# Editing a nanobody against a Bifidobacterium breve cupin

The target was a cupin from Bifidobacterium breve: MPVSPIISRYDGEGLQAGYRNDKWVVCIKNWKPDNDLDGLKHLEIHHQTDEQFILISGKAILITAEITEDNGFDLKLTKLEPGVLYTVPVDGWFFTILEKETKMMIIQDSGCTAENSEYRDLNEAELNLIRAQTRELFS

The starting nanobody, numbered sequentially along its chain, was: QVQLVESGGGLVQVGGSLRLSCVVSGSTSSLGRYGWYRQAPGKRREMVADIKSNGRTEYAGSVKGRFTISRDNAKKTSYLQMNNVKPEDTGVYYCRLLSRGAYWGQGTQVTVSS

Predicted structure:
């Protein structure tokens, strides 16, 4: 018999691993409250993986940041285009904002864990800037 | 609370070698990426080399093939091996750690003499 494909589907909230091996994990990511513009709290960083983002449907913003000399964030917002590959390199700060009904694929090293990842809260000025730019980009 | 101390600078002849060290003291929950930067008199500070948490490296074009950045995570230390040095490599060399915040060392002088 020929080999049949392994098939994974997920239509729930948030992130679910669809396929994992010893090297990489491919996740299905849907909207969840933390990725809503109103629910935005922090950026995250992974110390053991690049992270790949592929928008399948809907609308999403990829937030990236560098730490400034005064320990703030220098933020950049990128509106994702469907079918385009976006990569945040290891040790890069990022987060995503999704509209409801958005679906993405996420690829990362299977060695990524909570222990080698961190979060950092955004302050009110950073949140206001992100909200304003996101509304503009989604208009 | 996080401090970076560079060492290993000094006088080196053109074509020679020098190894710089950067030791991190204090605590963060995990190490981020190290960068080595340099500043010549009257010039802006420029990136020389970068090493990410997973060991992946990047180099300025002017030093690629001559300098090697490395890290020893158990010792919370980054190294910059400088080989075949040139007069334009003269300057103050700074270590940078990017983790939850950005941290700089005080710098160590490297002087390349003919």
């Amino acid at each position: 018999m020929p080999v049949s494909p392994i098939i994974s589907r997920y239509d729930g909230e948030g992130l679910q691993a669809g396929y994992r091996n010893d090297k990489w994990v491919v996740c299905i990511k849907n909207w969840k409250p933390d990725n809503d513009l109103d629910g935005l709290k922090h950026l995250e960083i992974h110390h053991q993986t690049d992270e790949q983002f592929i928008l399948i449907s809907g609308k999403a913003i990829l937030i990236t940041a560098e730490i400034t000399e005064d320990n703030g964030f220098d933020l950049k917002l990128t509106k994702l285009e469907p079918g385009v590959l976006y990569t945040v390199p290891v040790d890069g700060w990022f987060f995503t904002i999704l509209e409801k009904e958005t679906k993405m694929m996420i690829i990362q090293d299977s060695g990524c864990t909570a222990e080698n990842s961190e979060y950092r809260d955004l302050n009110e000025a950073e949140l206001n800037l992100i909200r304003a730019q996101t509304r503009e980009l989604f208009s | 609370q996080v401090q970076l101390v560079e060492s290993g600078g000094g006088l080196v002849q053109v074509g020679g070698s020098l190894r710089l060290s950067c030791v991190v003291s204090g605590s963060t929950s995990s190490l981020g990426r190290y960068g080595w930067y340099r500043q010549a008199p009257g010039k802006r500070r420029e990136m020389v080399a970068d090493i990410k948490s997973n060991g992946r490296t990047e180099y300025a074009g002017s030093v690629k093939g001559r300098f090697t950045i490395s890290r020893d995570n158990a010792k919370k230390t980054s190294y910059l091996q400088m080989n075949n040095v040139k007069p334009e490599d003269t300057g103050v060399y700074y270590c940078r750690l990017l983790s939850r915040g950005a941290y700089w060392g005080q710098g160590t002088q490297v002087t390349v003499s003919s």

All structures and changes in binding described here were predicted by computation, and none was measured at the bench.

1. S30R, in CDR1, was disfavored by the calculation relative to the starting design, which remained the reference. Neither serine nor arginine made a steady contact with the target. Elsewhere, binder R100 lost its salt bridge to target E118, and binder W104 its hydrogen bond to target E69. Nothing at position 30 itself explained those losses.

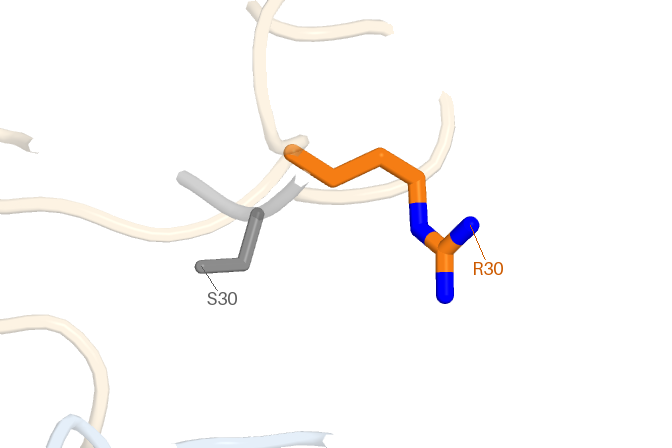
S30R with the old binder laid onto the new pose, the old side chain gray and the new one orange; target residues, blue in close-ups, are too distant to be drawn here. Only one of the repeated predictions is pictured each time, with dashes for its possible hydrogen bonds; the text counts only contacts that most of the models share.

2. With R100Y/G101Y, in CDR3, predicted affinity increased. Binder R100 had formed a salt bridge with target E118 and a hydrogen bond to the backbone of target Y119. Y100 gave up both, but kept the backbone hydrogen bond to target R120 and packed against that residue. Y101 lay against target N71 and R120, which the glycine had only grazed. Aromatic rings pack well along arginine, which may have outweighed the lost charge pair, though the two edits were not separated. This variant became the reference.

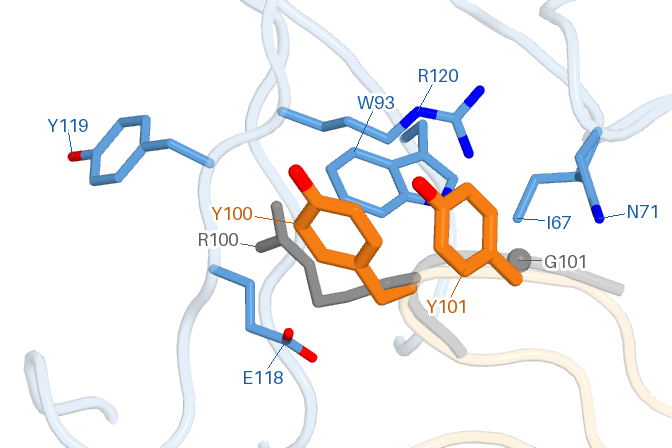
R100Y/G101Y with target I67, N71, W93, E118, Y119 and R120.

3. S29N left predicted affinity essentially unchanged, and the edit was not kept. This CDR1 position had no lasting contact with the target as either serine or asparagine, so exchanging one small polar residue for another presumably had little to act on.

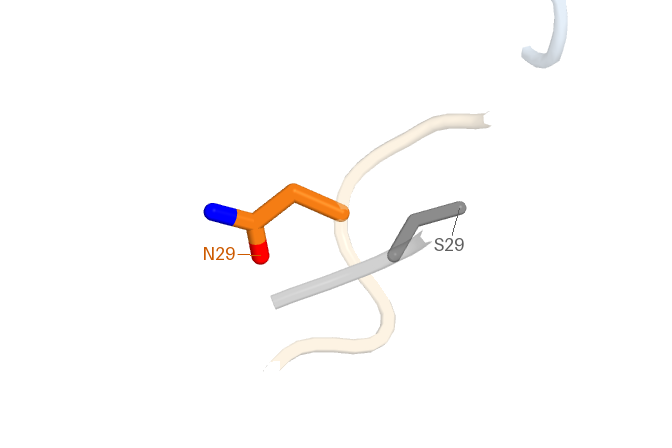
S29N, with no target residue near enough to be drawn.

4. G32Q/R33K, in CDR1, was strongly disfavored by the calculation. In the reference, binder G32 brushed target H47 and D91, while binder R33 formed a salt bridge with target E66 and rested on D91. The variant could not be placed reliably on the target, so there were no new contacts to interpret. A glutamine may have crowded a spot suited to glycine, but the share of each edit was unresolved.

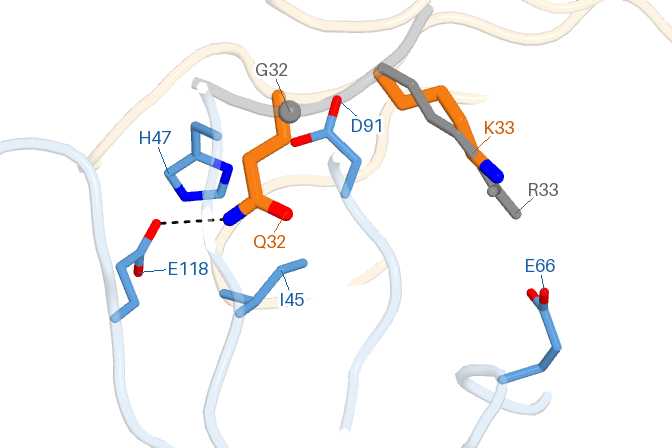
G32Q/R33K with target I45, H47, E66, D91 and E118.

5. For G32L/S53T, predicted affinity decreased sharply. Binder S53, in CDR2, had packed against target H47 and made both backbone and side-chain hydrogen bonds to target D91, the same pair of residues that binder G32 approached. No dependable binding mode emerged for the variant. Both edits added bulk around H47 and D91, so a lack of room was a plausible cause.

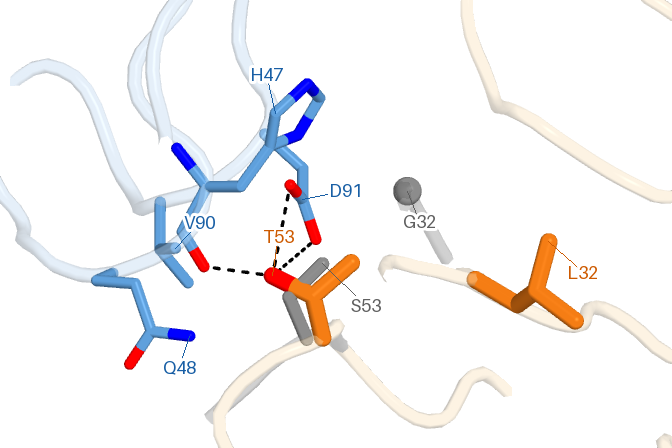
G32L/S53T with target H47, Q48, V90 and D91.

6. S53D/N54D/R96L/Y100F was expected to reduce affinity greatly. In the reference, binder S53 was bonded to target D91 and binder N54 leaned on target V90. In CDR3, R96 only skimmed target I67, and Y100 lay against target R120. The variant's position on the target was uncertain. Two new carboxylates near the acidic D91 could well have been repelled, although four simultaneous edits left that an inference.

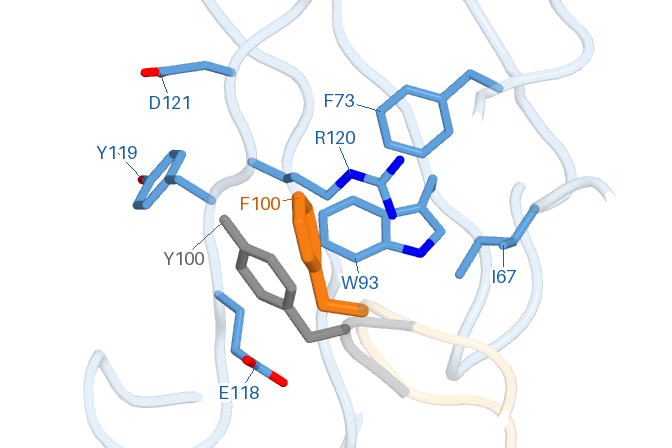
Y100F, with the variant laid onto the earlier design's pose, among target residues including W93, E118, Y119 and R120.

7. L31G, in CDR1, was favored by the calculation and became the reference. The leucine had packed against target H47, which the glycine hardly reached. In exchange, the backbone of binder G32 gained a hydrogen bond to H47, and binder S29 gained one to target E118. Removing the side chain probably gave the loop the room or flexibility to settle into these polar contacts, so the benefit appeared at the neighbors of the edited residue.

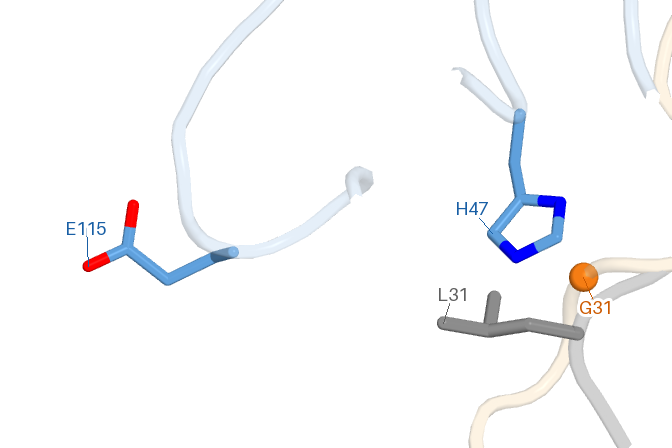
L31G with target H47 and E115.

8. R33K/Y100L made no appreciable difference to predicted affinity, and the reference stood. Binder K33 lost the arginine's salt bridge to target E66 and only grazed target D91. Binder L100 kept the backbone hydrogen bond to target R120 but packed against target W93 and E118 instead, while binder S99 lost its backbone bond to W93. Either the new packing offset the losses, or the lost contacts had been worth little.

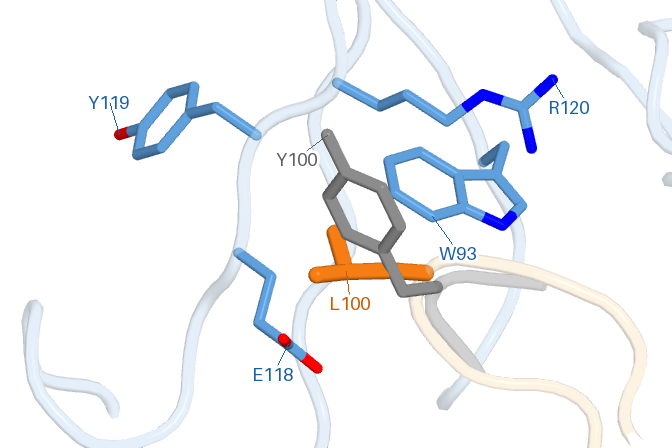
Y100L with target W93, E118, Y119 and R120.

9. With G31D/R33P/S53G/A102R, spread over all three CDRs, predicted affinity decreased. Binder D31 packed against target H47, and binder P33 against target D91 at the expense of the bridge to E66. Binder G53 bonded through its backbone to target Q48 and D91 but lacked the serine's hydroxyl, and binder R102 added a bond to the backbone of target I67. Binder N54 and S99 also found new partners. However, the hydrogen bonds from binder S29, G32 and S99 to target E118, H47 and W93, respectively, were lost, and the new contacts apparently did not compensate.

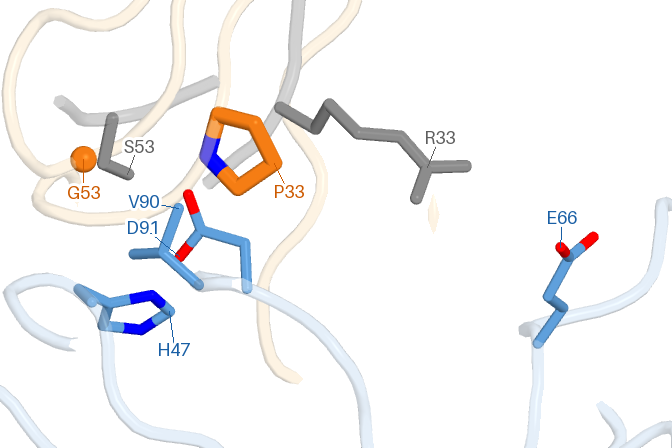
R33P/S53G with target H47, E66, V90 and D91.

10. G32P/Y100A was expected to reduce affinity. Proline, which restricts the backbone and has no amide hydrogen, lost the bond that binder G32 had made to target H47. Binder A100 kept its backbone bond to target R120 but packed against target W93 instead. The links from binder R33 to target E66 and from binder S99 to W93 also disappeared, while binder R96 gained a bond to the backbone of target I67. A disturbed CDR1 and the missing ring could both have contributed.

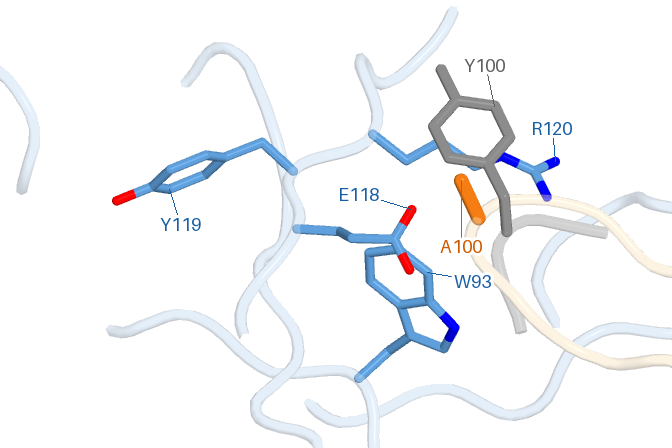
Y100A with target W93, E118, Y119 and R120.

11. G32S/S53T/L98V/Y101F was disfavored by the calculation. Binder T53 reproduced the serine's contacts, and binder V98, A102 and R96 all gained contacts with target I67. Against that, binder S32 lacked the glycine's backbone bond to target H47, and binder F101 touched target N71 but no longer R120. These losses may have outweighed the gains, even though each substitution was chemically modest.

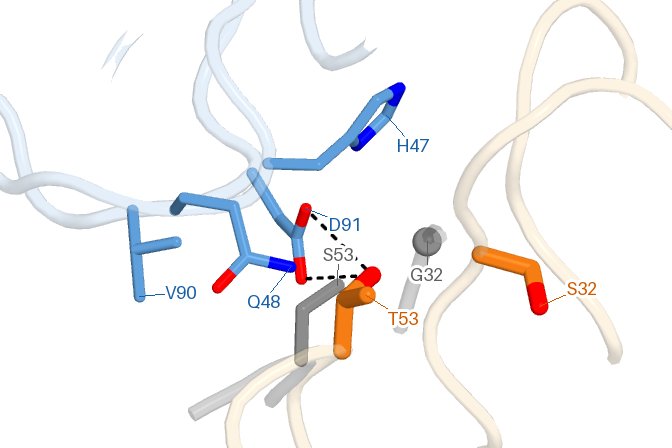
G32S/S53T with target H47, Q48, V90 and D91.

12. K52Y/Y100A/Y101L/A102L brought a large decrease in predicted affinity. Binder Y52 rested on target V90 as the lysine had, and binder L102 added packing against target E69. With both CDR3 tyrosines gone, however, neither A100 nor L101 packed against target R120, and binder R56 also lost its salt bridge to target D50. Weakening the CDR2 and CDR3 contacts together was a likely explanation, with no single edit identifiable as the cause.

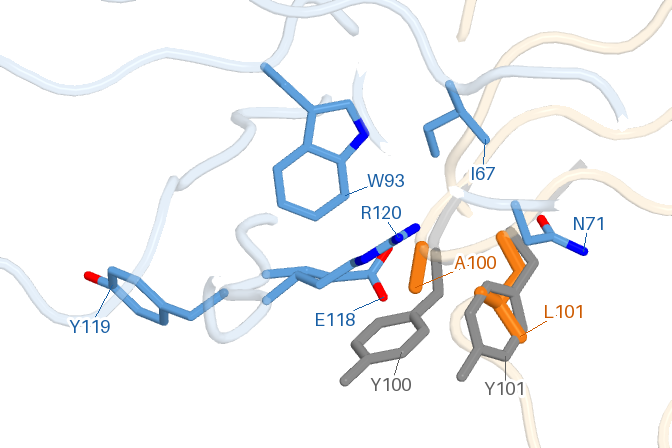
Y100A/Y101L with target I67, N71, W93, E118, Y119 and R120.

13. G31S/S53K/R56F/Y101P was heavily disfavored by the calculation, and no trustworthy complex was obtained. The edits removed the binder side chains that had hydrogen-bonded to target D91 (S53), paired with target D50 (R56) and covered target N71 and R120 (Y101). They also replaced the flexible G31 beside target H47. Any of these changes could have mattered.

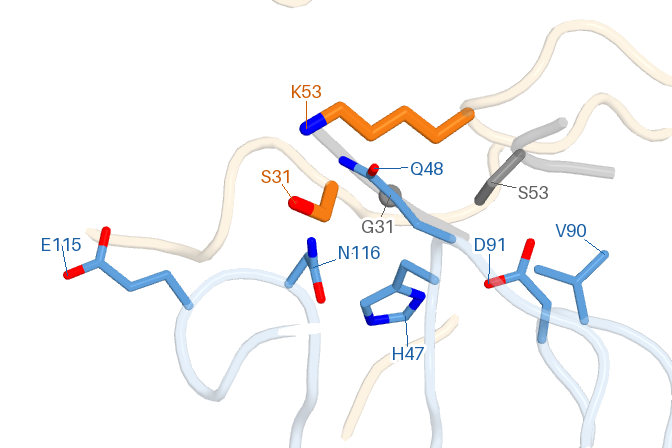
G31S/S53K with target H47, Q48, V90, D91, E115 and N116.

14. For R56K/L98Y, predicted affinity decreased. Binder K56 preserved the salt bridge to target D50. Binder L98 had lightly touched target E66 and I67, whereas Y98 found no stable partner in this variant. Binder R96 gained a salt bridge to target E69, and binder A102 packed against target I67. With so little visibly lost, the contacts did not explain the decrease.

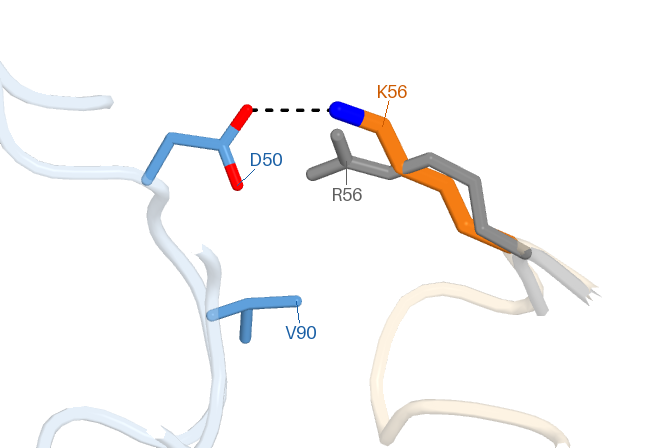
R56K with target D50 and V90.

15. T28I/R33I/L98Y/A102L was expected to enhance affinity and became the reference. Here binder Y98 hydrogen-bonded to target E66 and the backbone of I67, and packed against target I67 and W93. Binder I33 gave up the salt bridge to E66 and rested on target D91. Binder L102 packed against target E69 while keeping its backbone bond to target N71, and binder I28 made no steady contact. Since Y98 had failed to engage when R33 was present, the shorter isoleucine may have opened its way to E66, although no variant tested that pair alone.

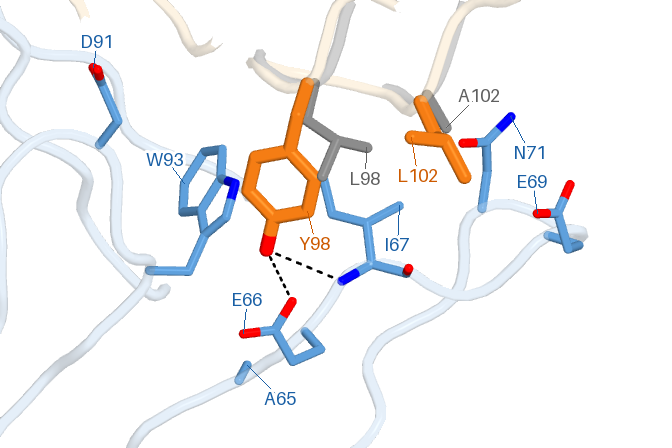
L98Y/A102L with target A65, E66, I67, E69, N71, D91 and W93.

16. With G32D/Y101F, predicted affinity decreased steeply, and the reference was retained. Binder G32 had bonded through its backbone to target H47, and binder Y101 had lain against target N71 and R120. The variant had no well-defined pose. An aspartate near target D91 might have brought both crowding and repulsion, but the loss of the tyrosine hydroxyl could not be excluded as a cause.

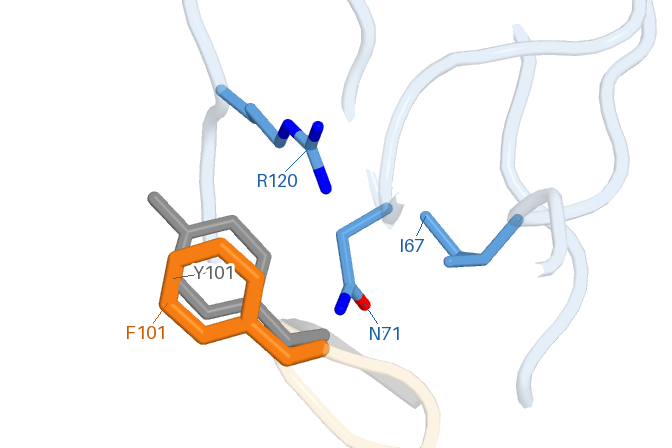
Y101F with target I67, N71 and R120.

The best design was variant 15, which carried T28I/L31G/R33I/L98Y/R100Y/G101Y/A102L. The calculation strongly favored it over the start and modelled its interface with confidence. Its sequence was: QVQLVESGGGLVQVGGSLRLSCVVSGSISSGGIYGWYRQAPGKRREMVADIKSNGRTEYAGSVKGRFTISRDNAKKTSYLQMNNVKPEDTGVYYCRLYSYYLYWGQGTQVTVSS

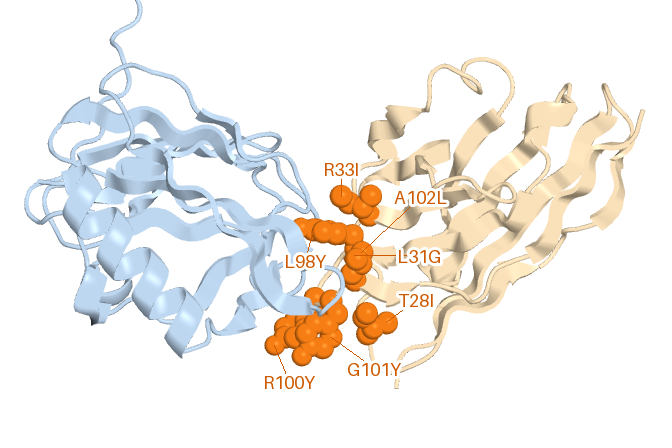
The final complex, with the target pale blue, the binder pale orange and the side chains that differ from the start shown as orange spheres.

Against this target, the predictions favored an aromatic CDR3: binder Y98 reaching target E66, I67 and W93, and binder Y100 and Y101 covering target R120, with Y101 also on N71. Y98 was favored only alongside I28, I33 and L102, and leucine at 100 was tolerated in a variant that kept Y101. Binder L102 and framework W104 engaged target E69. In CDR1, glycines at 31 and 32 were preferred, with the backbone bonding to target H47 and binder S29 to target E118. In CDR2, the favored arrangement kept the small hydroxyl-bearing S53 at target D91, binder K52 and N54 on target V90, and binder R56 paired with target D50.

The predictions argued against replacing binder G32, since every variant that did so was disfavored, though always with other edits present. With the same caveat, they disfavored a charge at binder position 53 and the loss of Y101. Despite the many acidic residues at this site, the salt bridges from binder R33 and R100 were dispensable, and the calculation preferred designs that traded them for close packing and tyrosine hydrogen bonds.